Q: The target is an SCP2 domain-containing protein from Trichoplax: MGEMANDVEVPTFKGEGTKAKVIFEELARLLPTHGEAIVSKVQAVFLFKVFNHGVYNRPTAQSQYAFWVLDLKNGSGTVRQTDKSEPCDLMFFGSDDNFENIMTGLQNPPVEFFRGHFVAKGKSYLLAKLRELKPLHADIRAKL

The starting minibinder is: SSKLSFSERILSRFLKYQILLGIYVERNNKGDPDKEYDFGDPEERKKFLESITDEEFDELFKD

Co-folded model of the target and the binder:
Amino acid sequence: MGEMANDVEVPTFKGEGTKAKVIFEELARLLPTHGEAIVSKVQAVFLFKVFNHGVYNRPTAQSQYAFWVLDLKNGSGTVRQTDKSEPCDLMFFGSDDNFENIMTGLQNPPVEFFRGHFVAKGKSYLLAKLRELKPLHADIRAKL
Amino acid sequence: SSKLSFSERILSRFLKYQILLGIYVERNNKGDPDKEYDFGDPEERKKFLESITDEEFDELFKD
Repeated sequence: MGEMANDVEVPTFKGEGTKAKVIFEELARLLPTHGEAIVSKVQAVFLFKVFNHGVYNRPTAQSQYAFWVLDLKNGSGTVRQTDKSEPCDLMFFGSDDNFENIMTGLQNPPVEFFRGHFVAKGKSYLLAKLRELKPLHADIRAKL
Repeated sequence: SSKLSFSERILSRFLKYQILLGIYVERNNKGDPDKEYDFGDPEERKKFLESITDEEFDELFKD
């Protein structure tokens, strides 16, 4: 089992060139369309702790970390990058390679789902509430 | 036809994964609200694959 990284201060980076940054910046742009409804249903803060050296859920001594906070508890919701771990209800931990695998693995989704996952630690029942993001996916799909 | 930008395409894929994970957890985790999920565990992968129908998977990934 992969372990959540220690929450003490760790080396950080800004996430330039990562797939995580692309995903979360686009999510930040799209979220306001449905944000109040999503917040009312989810009521949770999610932290993504993403490292750049290592694979899957196994960092190395050279790993640096980027932190993305998906706040679906307050206001109409926000997505922001931070330079340290912050209080959250549920943490996702993994390498940026996991985001790359999500992007490329969708050619063969049943086989590739597991290459794109994160370790989720904390109030894991909140994972079921991530279905409330469906309207954002529907907005993207409506452009097809 | 309309087309998606690169960032919209990868966000769509990320959202599909999050939605699917949510469905799985709702079906399989009613007794342990704080269970840690790690699909590096072969037993967790097996439970996931048995829980989600091929039709559900295909509907989410159909474009």

A: All structures and binding effects here are computed, not measured.

Q: If the binder carries D34N, does its binding get stronger?

A: Yes, it is predicted to. In a binder loop, D34 only grazes target G122 through Y125, whereas N34 settles against G122. A neutral amide may sit there more easily than a charged carboxylate. This mutant becomes the parent, the design that further changes build on.

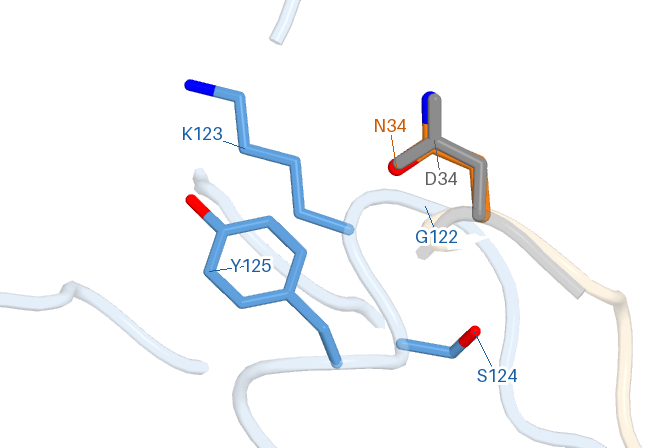
D34N near target G122, K123, S124 and Y125, with the old side chain gray, the new one orange and target residues blue. Here and below, any dashes link polar atoms that lie close in one sampled model; the discussion ignores those that don't recur across predictions.

Q: Does the binder bind better or worse after F57W?

A: Neither, predicted binding is similar. On the binder's third helix, tryptophan keeps phenylalanine's contacts with target P109 and P110 and reaches F113. Elsewhere, binder D63 loses a salt bridge to target R141, possibly offsetting the extra packing. The parent stays.

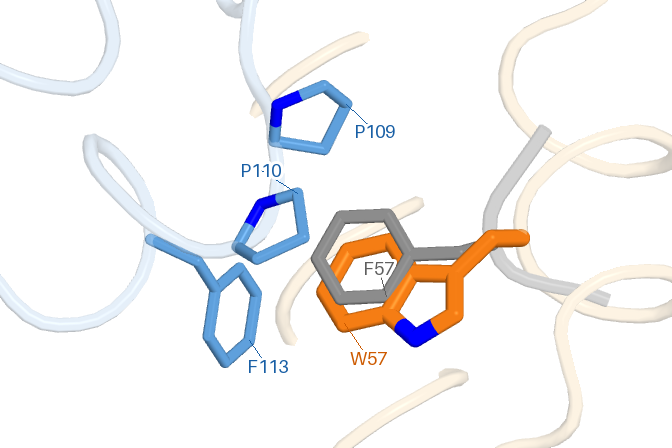
F57W beside target P109, P110 and F113.

Q: Is the mutant with L11M and Y37F a downgrade from the parent?

A: Yes, a predicted downgrade, so neither change is kept. In the binder's first helix, M11 adds target I23 and L30 to leucine's contacts with E26, L27 and I140. On the binder's strand, F37 still meets target L127 but loses S124 and a backbone hydrogen bond to A120. Binder S7 also loses its hydrogen bond to target E26. Either change could be responsible.

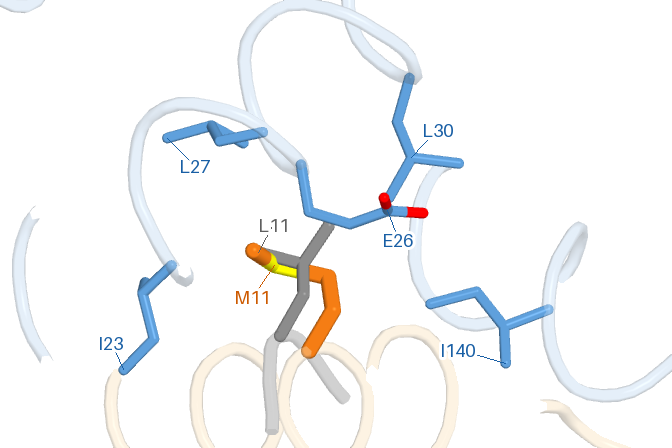
L11M among target I23, E26, L27, L30 and I140.

Q: How does a binder carrying Q18L fare against the parent?

A: Likely better. In the first helix, Q18 rests on target L130, while L18 touches both L130 and L133. Leucine probably suits this nonpolar patch because it avoids burying a polar amide. This mutant is the new parent.

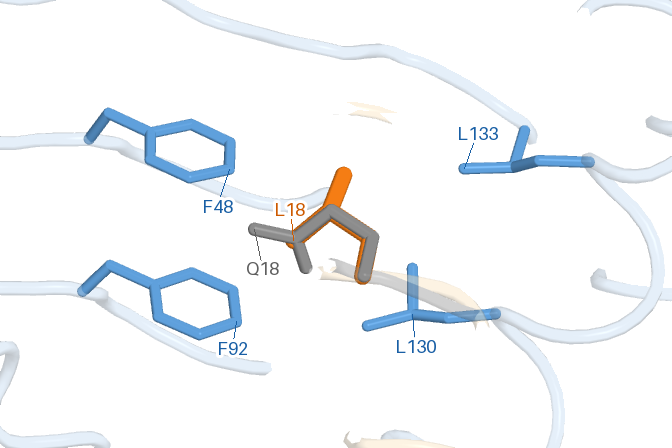
Q18L near target F48, F92, L130 and L133.

Q: With I23Q and P33E together, does binding get stronger?

A: Yes, in the prediction, and both carry forward. On the first helix, Q23 keeps isoleucine's contact with target R131 and adds a hydrogen bond to K134, plausibly suiting that charged surface. In the loop, E33 retains proline's packing against target Y125 and most of its backbone bonding to S124 and Y125. Neither change can take sole credit.

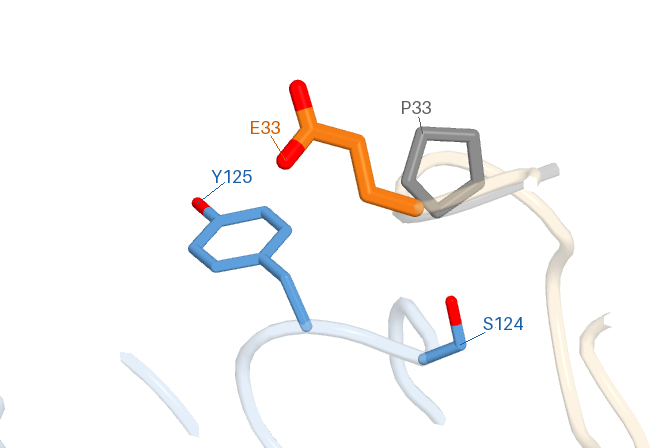
P33E beside target S124 and Y125, with the old binder laid onto the new pose.

Q: Is binding better or worse after G22D?

A: Far worse, as modelled. Binder G22, in the first helix, lies just within reach of target L127, A128, L130 and R131. Aspartate presses against A128 and forms a salt bridge with R131, but binder L18 and I19 both lose target L133. A side chain here probably keeps the helix from seating closely. Glycine stays.

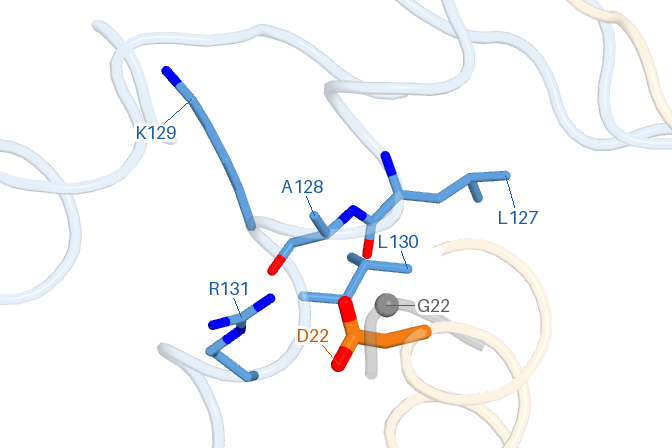
G22D facing target L127, A128, K129, L130 and R131.

Q: Should E8V with L15N count as a downgrade?

A: Yes, a large predicted downgrade, and both are dropped. In the parent's first helix, E8 pairs with target K143 despite lying near the like-charged target E26, and L15 nestles against target L133, L136 and H137. The mutant cannot be placed reliably on the target. Losing the salt bridge or making a hydrophobic contact polar could each hurt.

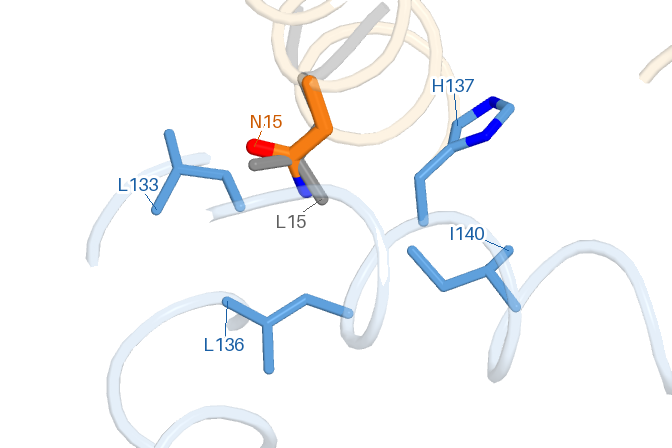
L15N near target L133, L136, H137 and I140, with the mutant laid onto the parent's pose.

Q: How does the binder fare with E33M?

A: Likely on par with the parent, which stays. Like glutamate, methionine lies against target Y125 while its backbone bonds to S124 and Y125. This loop position seems not to need a charge.

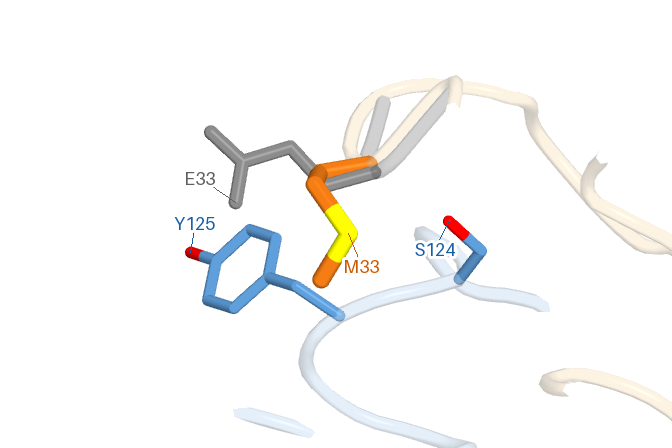
E33M beside target S124 and Y125.

Q: Does Q23F strengthen binding?

A: No, it is expected to weaken it. Phenylalanine keeps the contact with target R131 but cannot make glutamine's hydrogen bond to K134. That suggests a polar partner suits this spot better than a bulky ring. The binder keeps Q23.

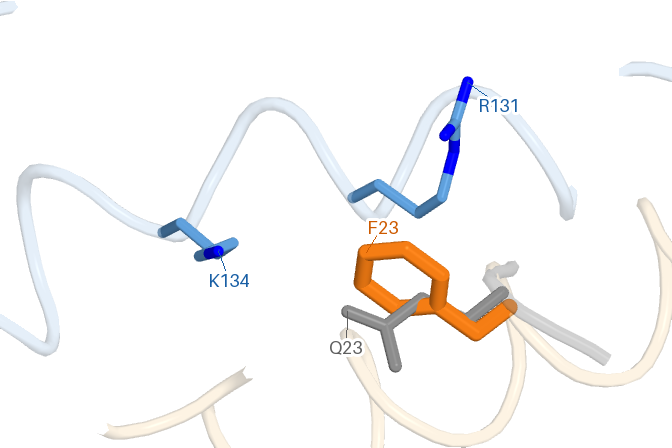
Q23F beside target R131 and K134.

Q: Does the binder do better or worse after F48I?

A: Worse, by prediction, so it is not kept. Binder F48, on the second helix, only brushes target H117, while isoleucine leans on target F114. Meanwhile, binder Y17 loses its hydrogen bond to target F118, and binder L18 loses target F92. The cost may lie in disturbing the first helix.

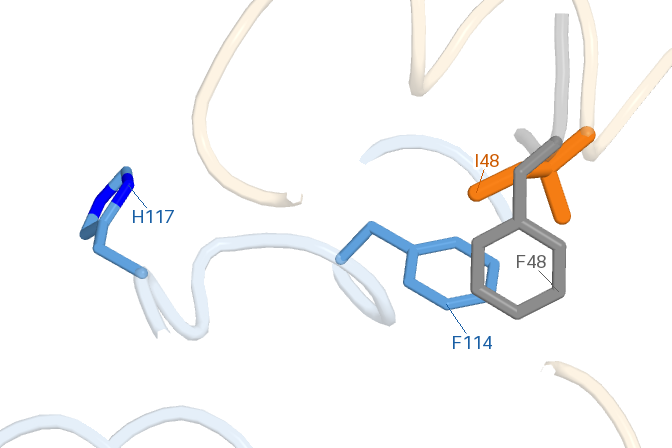
F48I near target F114 and H117.

Q: Is E33Y a downgrade?

A: No, the prediction is essentially a lateral move, and the parent stands. Tyrosine preserves the backbone bonds to target S124 and Y125 and the packing against Y125. With glutamate, methionine and tyrosine all alike, the backbone probably does the work here.

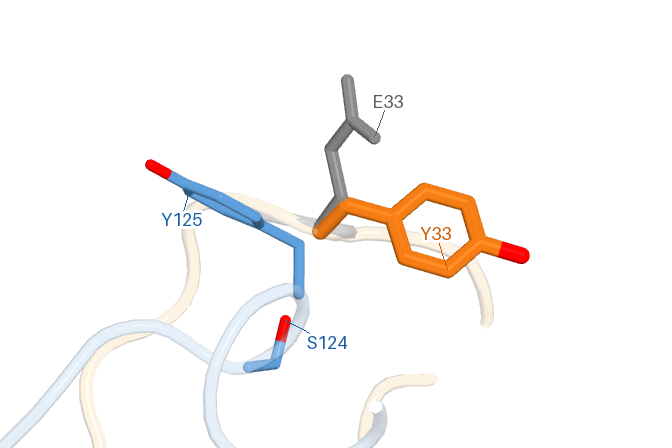
E33Y next to target S124 and Y125.

Q: How does a mutant carrying G22D and D63A fare?

A: Likely far worse, with no dependable bound arrangement, and neither change is kept. In the parent, G22 sits close to the target helix bearing L127 and R131, and the terminal D63 skims target L144. G22D alone is already very damaging, so it probably explains this result.

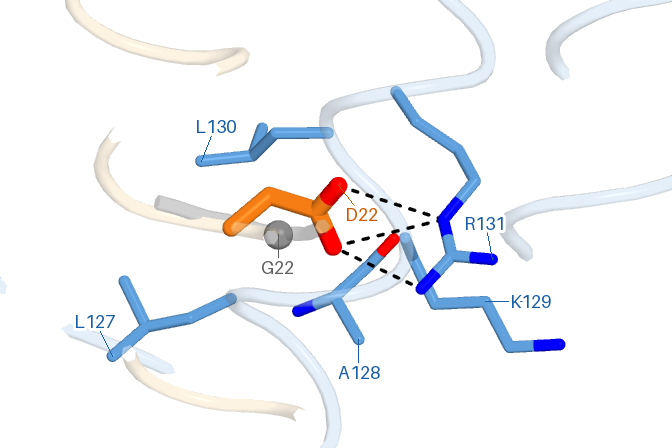
G22D alongside target L127, A128, K129, L130 and R131.

Q: If the binder carries R45V, does binding get stronger?

A: No, computed binding weakens sharply. On the second helix, R45 has only glancing contact with target F114 and V119, while valine sits against V111, F114 and R115. However, binder Y17 loses target H117 and its bond to F118, and binder L18 loses target F92. As with F48I, new local packing may come at the first helix's expense. R45 stays.

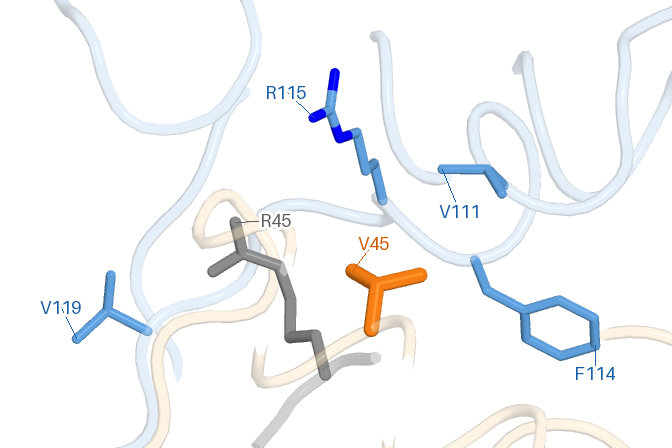
R45V near target V111, F114, R115 and V119.

Q: Is binding better or worse with Y37I?

A: Neither, it is expected to be similar. Isoleucine keeps the strand's backbone hydrogen bond to target G122 and its packing against S124 and L127, so the aromatic ring appears dispensable. The parent is unchanged.

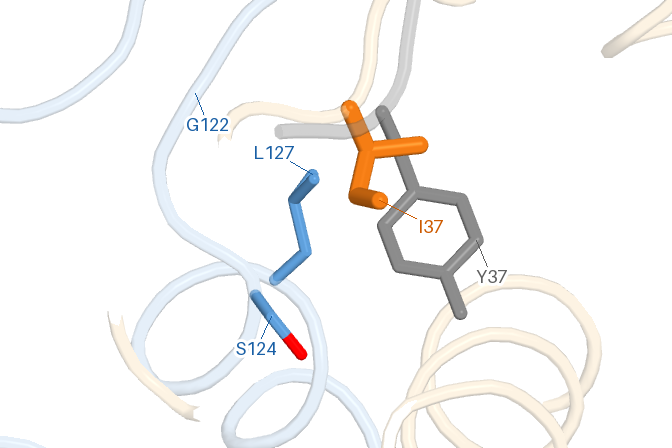
Y37I beside target G122, S124 and L127.

Q: Should Y17F be considered a downgrade?

A: No, it is modelled as a sideways step. In the first helix, Y17 touches target H117 and hydrogen-bonds to the backbone of F118. Phenylalanine lacks the hydroxyl and instead lies against target I102, F113 and F118, which may compensate. The parent keeps tyrosine.

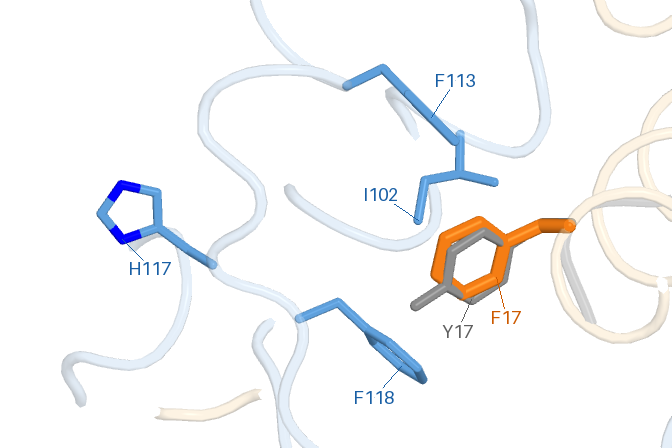
Y17F among target I102, F113, H117 and F118.

Q: How does L49V fare relative to the parent?

A: Likely about level, so it is not adopted. On the second helix, both side chains meet target P110 and F114. The smaller hydrophobic group seems sufficient.

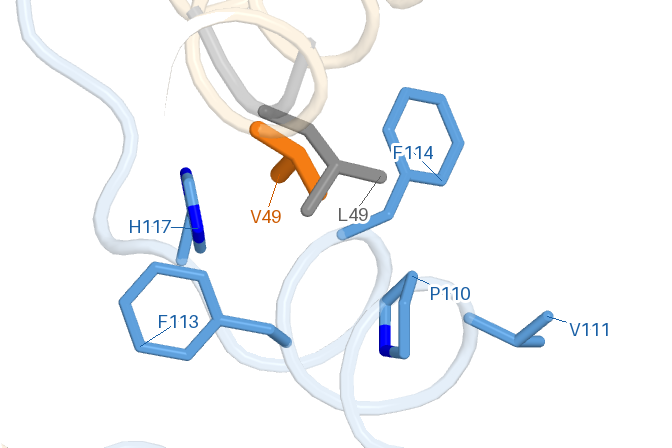
L49V near target P110, V111, F113, F114 and H117.

Q: Does binding get stronger with V25F?

A: No, it is predicted to become far weaker, and valine stays. In the first helix, V25 fits against target S124 and L127. Phenylalanine keeps both and adds A128, so the contacts alone do not explain the drop. The ring may be too bulky for the space.

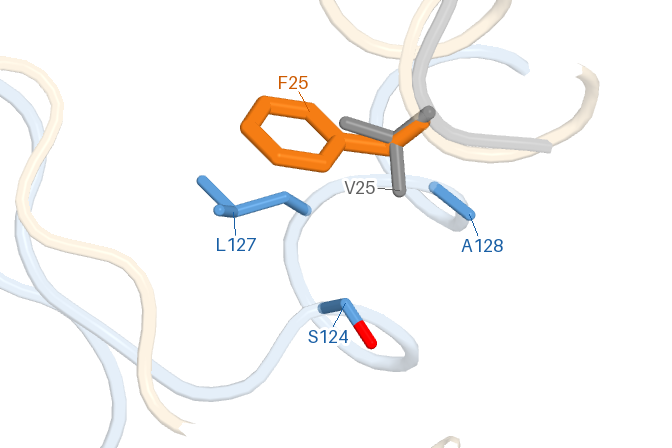
V25F against target S124, L127 and A128.

Q: Which design comes out best overall?

A: The one carrying Q18L, I23Q, P33E and D34N, predicted to bind far better than the start, with a confidently modelled interface: SSKLSFSERILSRFLKYLILLGQYVERNNKGDENKEYDFGDPEERKKFLESITDEEFDELFKD

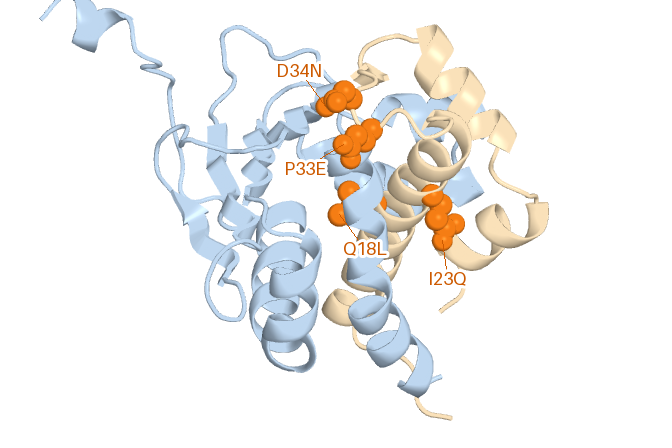
The final complex, with the target pale blue, the binder pale orange and the side chains from Q18L, I23Q, P33E and D34N as orange spheres.

Q: What does this target want from a binder?

A: The predictions favor a long helix with a hydrophobic face. Binder F6, I10, L11 and F14 cover the area around target V22, I23, L27 and M103, while binder L15, L18, I19 and L21 meet target F92 and the stretch from L130 to H137. Leucine beats glutamine at 18. Polar partners line the edge, with binder E8, Q23 and E26 meeting target K143, K134 and R131, respectively.

They also favor a loop and strand that bond through their backbone to the target between A120 and Y125. Binder positions 33 and 37 tolerate quite different side chains, and 34 prefers asparagine to aspartate. Hydrophobic residues at binder 49, 57, 60 and 61 cover the patch around target F113 and F114, with some latitude in size at 49 and 57.

They argue against replacing binder G22 with aspartate, Q23 or V25 with phenylalanine, R45 with valine or F48 with isoleucine, and against the pairs E8V with L15N and L11M with Y37F. Several of these add local contacts yet fare worse, so keeping the first helix closely seated appears to matter more.